# Reshaping a nanobody against a CoA-binding protein

The target was a CoA-binding protein from Bacteroidota: MEKTTLVLGASPKPDRFAYKAVRSLQRRSIPVIAIGRKDYDLEGIKIRKGKPGDIGPVHTVTLFLNPKNQEEYYDYILSLEPARIIFNPGTWNPAFAEIASKQGIQIVNDCMLIMLNNGKF

The starting nanobody, numbered sequentially along its chain, was: DVQLVESGGGLVQAGGSLGLSCAASGTLSSLNIMGWYRQAPGKQREMVATSFSEGSIGYADSAKGRFTISRDNAKNTVYLQMNSLKPEDTAVYYCNYMEIGPDLSTKDYWGQGTQVTVSS

The two are predicted to dock like this:
Amino acid sequence: MEKTTLVLGASPKPDRFAYKAVRSLQRRSIPVIAIGRKDYDLEGIKIRKGKPGDIGPVHTVTLFLNPKNQEEYYDYILSLEPARIIFNPGTWNPAFAEIASKQGIQIVNDCMLIMLNNGKF
Amino acid sequence: DVQLVESGGGLVQAGGSLGLSCAASGTLSSLNIMGWYRQAPGKQREMVATSFSEGSIGYADSAKGRFTISRDNAKNTVYLQMNSLKPEDTAVYYCNYMEIGPDLSTKDYWGQGTQVTVSS
């Protein structure tokens, strides 16, 4: 399975960090699933609201939510059983990172845009 | 509001070296990505190297092994050392400062650009 990546906190607005992340993944042909605050069709990618149950296998969850806004998603993220979670700048959450790490999930505290640029994604 | 002052461009023979500098001033964010982009005539602007304020560094494939980005956070300045320059490196090089806000919005600031010309 490719590194199918869930962008959690996705936005159709070009000035949002998550927008840049979705577009960067698209340019690299990495499969993207996007979840945000509202449904939107963004250049062939559907941003879906809520916690859809039909998104298929997810390898990587990349977070674009501050720690407070992550709280409602803890159980959802863990239920996806991702191989890793990336905490982007401004999103680091040590309490959740510890919980996820104890379940065998790789924790990455880094900027995914730079990881994509340097081949470490 | 962020202002960028670039320096270091010029004309150099193939195989030579140049160093670029970009100093940021104004209302600066502790979370930012600074970097260098370039645009050759008739081409789209492309990333060359980026540096996250907290340490991570990324390079385009064309820059790996030849270019080094470095950063002085105390001076809010980013540098690009370019070695083994080739004619295809000829471009206007732009400094970028991407501010990352607490709500995870971004705002990009761009320098005026500095011409790098590599003669064969």

Every structure and every effect on binding described here was computed, not measured.

## CDR3 and the target's D15–K20 stretch

In round 1, G101L and T106V were made together, and this G101->L/T106->V variant was predicted to bind more strongly than the starting design, becoming the running best. In CDR3, V106 kept the backbone-to-backbone hydrogen bond to target D15 and the packing on target F17, while trading threonine's additional hydrogen bond for packing on target D15 and K20. Position 101 had no lasting contact before or after, and neither replacement could be credited alone.

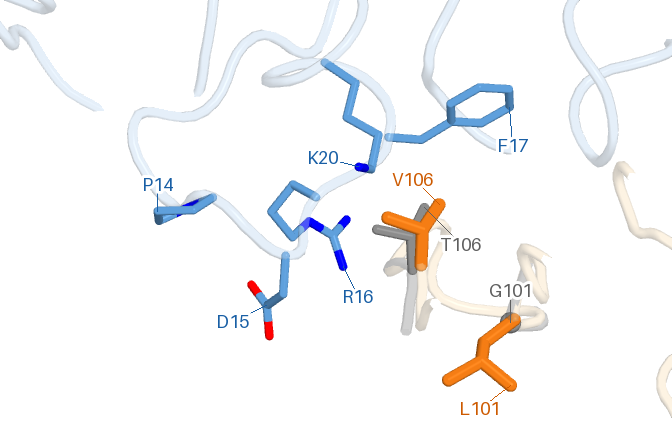
T106->V/G101->L near target D15, F17 and K20, with old side chains gray, new ones orange and target residues blue. Dashes in these pictures mark polar contacts in a single prediction; some don't hold up in repeat predictions, and the text doesn't count them.

For round 2's D103->E/V106->Y variant, predicted binding deteriorated. Binder D103 had formed a salt bridge and a backbone hydrogen bond with target R16, which the longer glutamate only grazed. Y106 added packing on R16, but binder M98 and D108 lost hold of target K20. Keeping a charge was apparently not enough to keep its salt bridge.

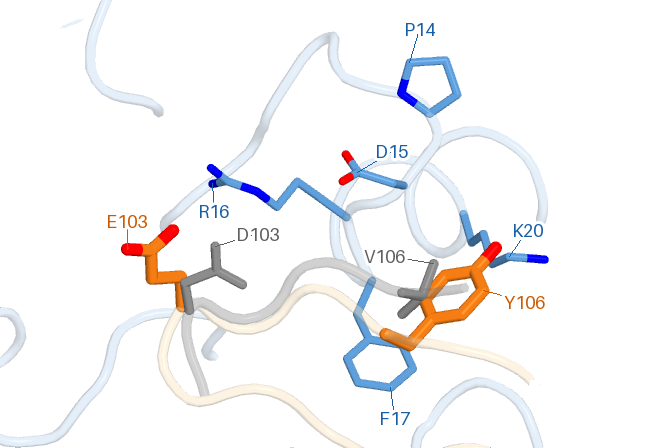
V106->Y/D103->E beside target D15, R16, F17 and K20.

Round 3 evaluated F52->L/V106->T, and the result, modelled as a tighter binder, became the running best. In CDR2, L52 still rested on target P89 but gave up target C111 and I114. The restored T106 hydrogen-bonded to the target's D15 backbone and to K20, suggesting that a hydroxyl suited this polar edge, although its effect was not isolated.

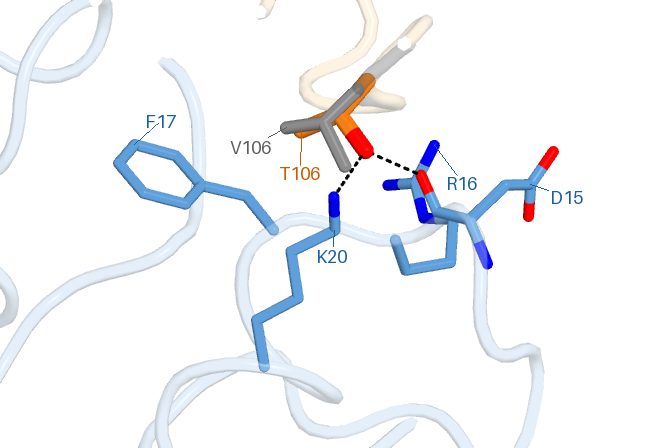
V106->T beside target D15, F17 and K20.

Under M98->F in round 4, predicted affinity fell steeply. The ring kept this CDR3 position's packing on target F17 and K20 and also reached target L113, while binder S56 and L104 lost touch with target I114 and T91, respectively. The rigid ring may have fitted poorly in this particular design, but the contacts did not explain so large a loss.

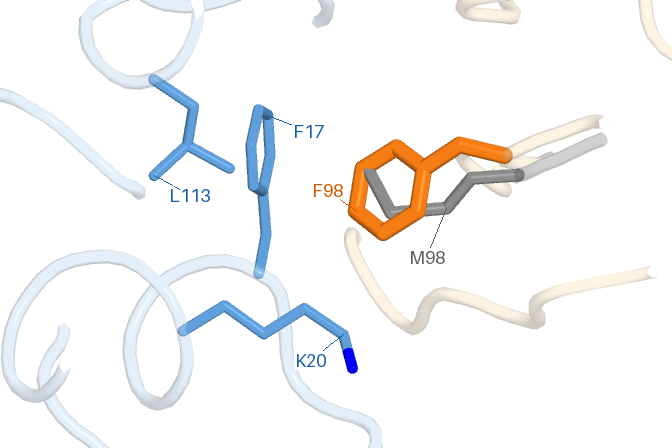
M98->F among target F17, K20 and L113.

## The CDR loops around target P89 and I114–N118

Due to S51->M/I57->F/S105->L in round 5, the modelled interaction was undermined. The nanobody docked differently: the backbone at CDR2 position 57 bonded to target G90 instead of N118, M51 lost serine's faint contact with target I114, and CDR3 position 105 moved from the fringe of target D15 and R16 onto R27. No single replacement could be blamed.

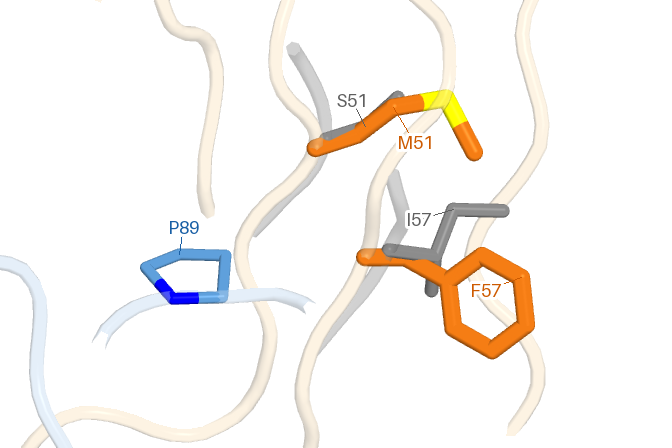
I57->F/S51->M near target P89, with the old binder overlaid on the new pose.

Round 6's I33->W/P102->E variant was expected to bind far more weakly than the running best. I33 in CDR1 had packed against target I114, and P102 in CDR3 had brushed target N66, but the variant could not be placed reliably. Tryptophan may have been too bulky, or losing proline may have loosened the loop.

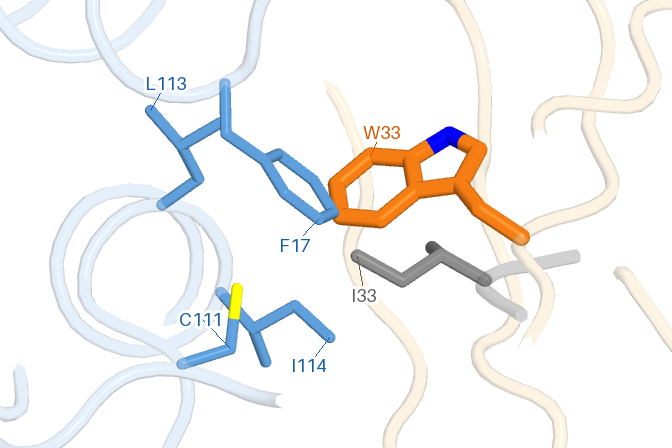
I33->W with target F17, C111, L113 and I114.

For S30->D/L52->F/I57->T in round 7, computed binding deteriorated sharply, and no trustworthy complex emerged. Beforehand, binder S30 had no stable contact, L52 lay against target P89, and I57 bonded through its backbone to target N118. Phenylalanine at 52 had been accommodated earlier, so it seemed unlikely to be the whole cause.

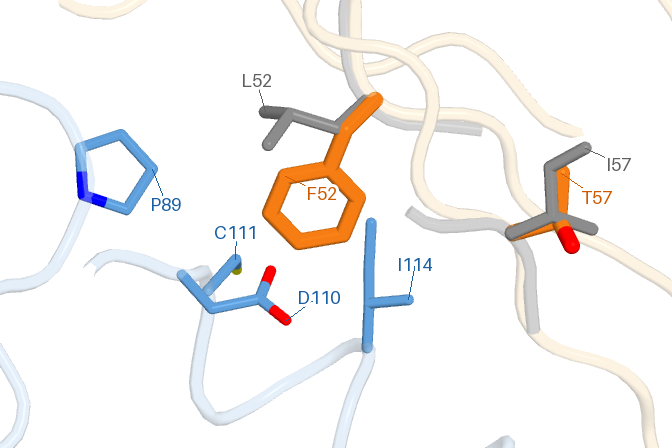
L52->F/I57->T near target P89, D110, C111 and I114, with the variant overlaid on the earlier pose.

Round 8 tested G58->D, which gave a much looser binder in the prediction. This CDR2 glycine had only skimmed target I114, N117 and N118. Aspartate pressed against all three and hydrogen-bonded to the N118 backbone, while framework M47 lost target N117 and binder M98 lost target F17. Crowding a charged group against the helix plausibly cost more than the new contacts returned.

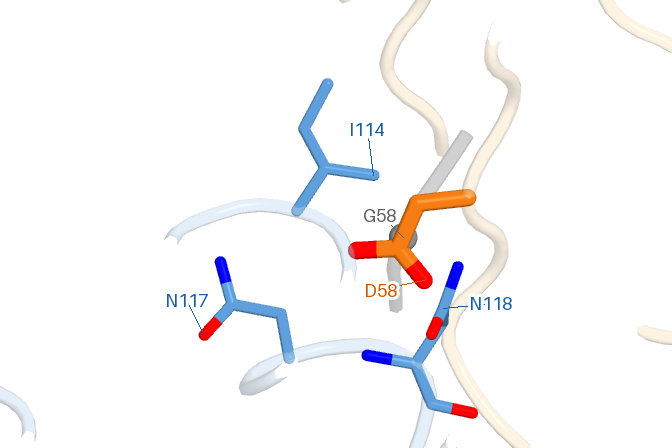
G58->D beside target I114, N117 and N118.

Under G58->S/M98->D/T106->D in round 9, expected affinity dropped a long way, leaving no dependable binding mode. Binder M98 and T106 had both leaned on target F17 and K20. Two carboxylates were probably poor neighbours for that aromatic ring despite the nearby lysine, though serine at 58 may also have contributed.

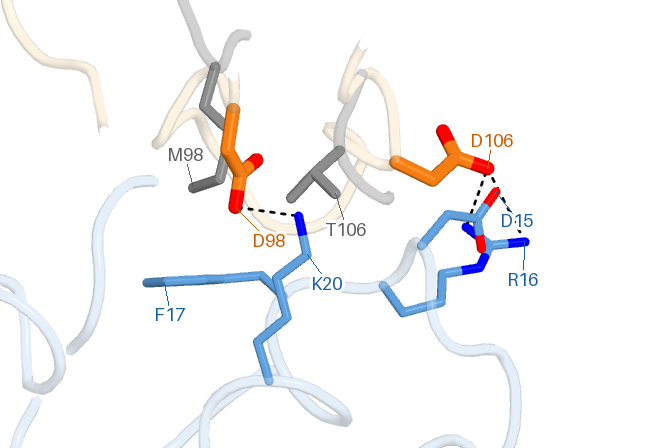
T106->D/M98->D with target D15, F17 and K20.

With Y59->W/D108->T in round 10, the predicted interaction was weakened. The binder adopted another orientation, in which CDR2 position 59 exchanged a glancing contact with target N117 for a backbone hydrogen bond to target N109. CDR3 position 108 lost its salt bridge to target K20 and merely approached N117. The rearrangement obscured each replacement's share.

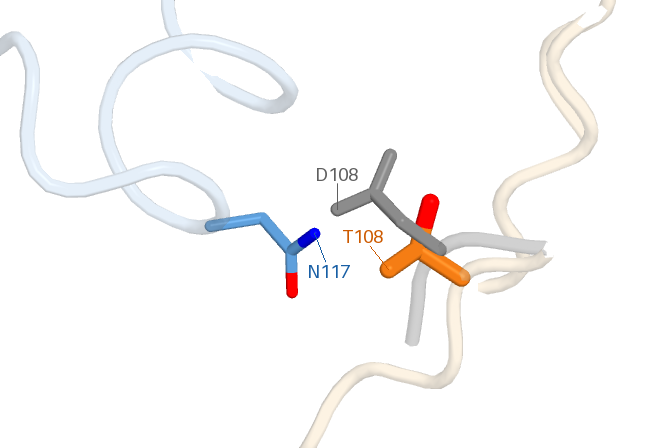
D108->T near target N117, with the old binder overlaid on the new pose.

Round 11's G58->A variant was predicted to bind more strongly than the running best and took its place. Alanine settled against target N117 and N118, which glycine had hardly reached. A methyl group seemed to fill the gap without the bulk or charge of aspartate.

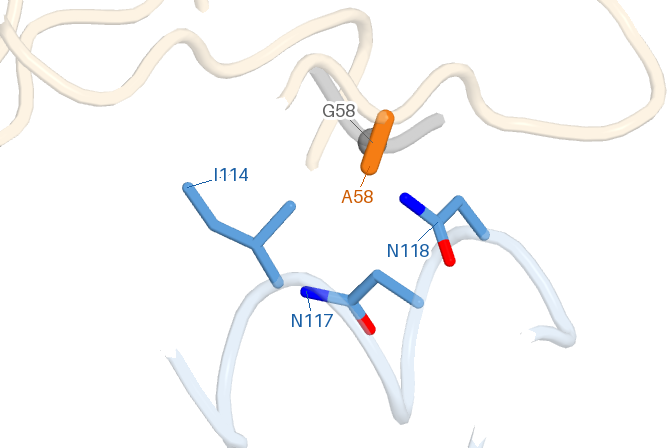
G58->A beside target I114, N117 and N118.

## CDR3 between target F17 and the F64 and P89 loops

For I100->M/D108->E in round 12, modelled binding deteriorated greatly. M100 touched target F17 and P89 just as isoleucine had, whereas E108 failed to keep the salt bridge to target K20. Either that loss or the exchange of a branched side chain for a flexible one could have mattered.

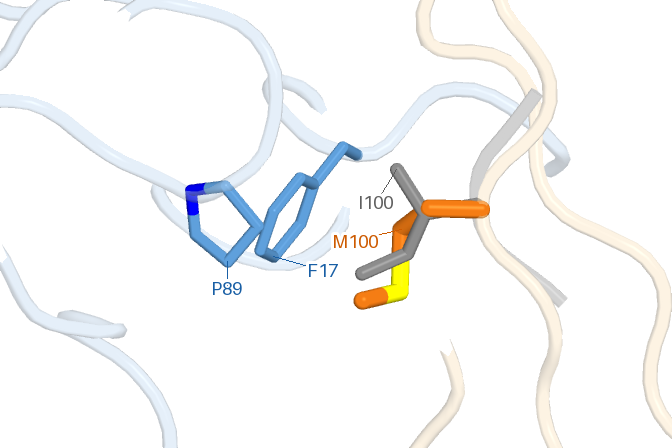
I100->M with target F17 and P89.

Round 13 examined S51->Y/M98->F/L104->T, and the resulting binder was predicted to be far looser than the running best. Binder L104 had paired its backbone with target F17 and nestled against target F64, L65, G90 and T91. In a shifted pose, T104 lay on target K20 and R23 instead, F98 moved to target L113, I114 and N117, and Y51 found no steady partner. Binder D103 also let go of target R16. Removing the leucine may have released an anchor, though it was not tested alone.

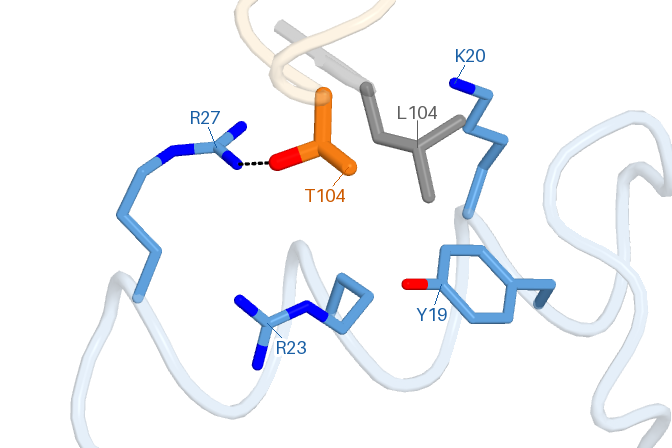
L104->T near target Y19, K20, R23 and R27, with the old binder overlaid on the new pose.

Under I57->Y/D103->S/L104->Q in round 14, computed affinity moved downward. All three positions kept their backbone hydrogen bonds, but S103 could not form the salt bridge to target R16. Q104 gained a hydrogen bond to the target's P89 backbone yet retained packing only on F64. That bond apparently did not repay the lost charge pairing and nonpolar contact.

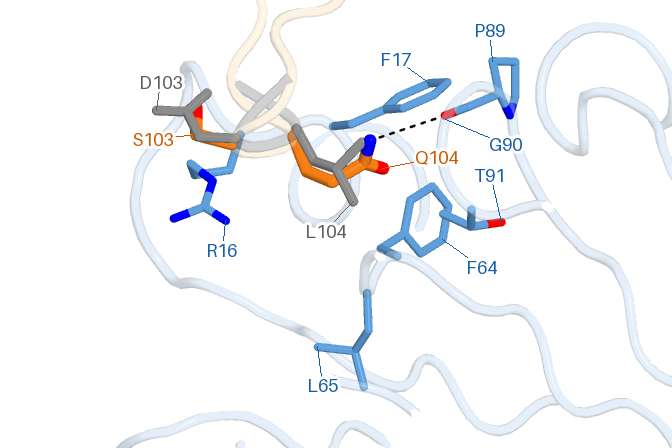
L104->Q/D103->S with target R16, F17, F64, L65 and P89.

## The rim and centre of the interface

Due to G55->R in round 15, the predicted interaction was reinforced, and the replacement was kept. This CDR2 position went from no regular contact to grazing target K120, while binder S56 and L104 lost packing on target I114 and T91, respectively. These contacts did not explain the gain.

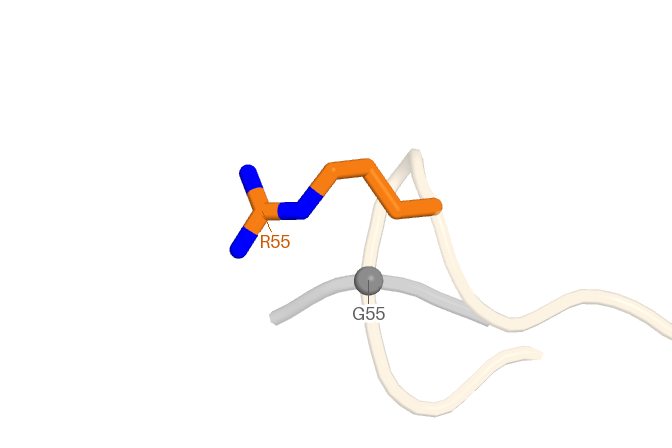
G55->R, with no target residue close enough to be drawn.

Round 16's S30->N/M98->F/E99->M variant was expected to bind more strongly than the running best, and all three replacements were carried forward. Binder positions 30 and 99 still made no lasting contact. F98 covered target F17 and K20, where methionine had by then held only K20, and binder D108 lost its salt bridge. Unlike in rounds 4 and 13, the ring stayed off target L113. It may have sat better in this altered design, or its companions may have supplied the gain.

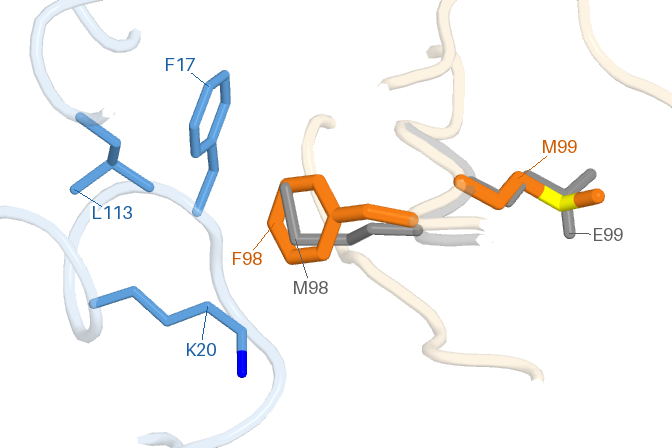
M98->F/E99->M near target F17, K20 and L113.

For L52->I/L104->E in round 17, predicted binding deteriorated severely, with no credible placement on the target. Binder L52 had rested on target P89, and L104 on target F64, L65 and G90. A charge in that largely nonpolar site was the likelier problem, although altered branching at 52 could not be excluded.

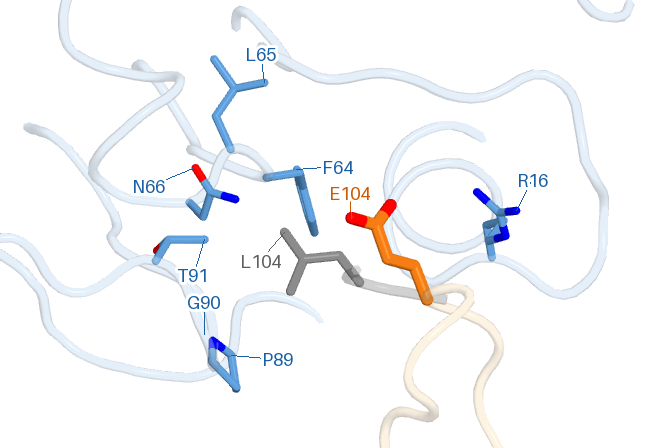
L104->E with target F64, L65, P89 and G90.

## The whole interface

The overall best design came from round 16 and was predicted to bind far better than the start, in a confidently modelled complex. It carried S30->N/F52->L/G55->R/G58->A/M98->F/E99->M/G101->L.

Its sequence was: DVQLVESGGGLVQAGGSLGLSCAASGTLSNLNIMGWYRQAPGKQREMVATSLSERSIAYADSAKGRFTISRDNAKNTVYLQMNSLKPEDTAVYYCNYFMILPDLSTKDYWGQGTQVTVSS

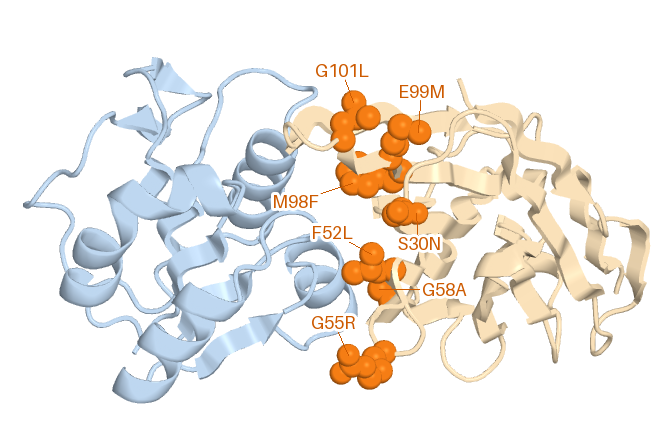
The final complex, with the target pale blue, the binder pale orange and side chains differing from the start as orange spheres.

The predictions favored a CDR3 whose backbone paired with target D15 and F17. Its preferred side chains were aspartate at 103 for target R16, leucine at 104 for the target's F64 patch, and a small residue, ultimately threonine, at 106. Nonpolar residues at 98 and 100 covered target F17, although phenylalanine at 98 depended on its context. The salt bridge from binder D108 appeared dispensable in the best design.

In CDR2, they favored alanine at 58 against the target helix, leucine at 52 on target P89 and, for unclear reasons, arginine at 55. Binder S56 and I57 kept hydrogen bonds to target D110 and N118, while binder L31, I33 and M47 added nonpolar packing.

The predictions disfavored aspartate at 58. They also went against variants with polar or charged residues at 104, acids at 98 and 106, tryptophan at 33 or a replaced D103, though each of these was tried only alongside other replacements.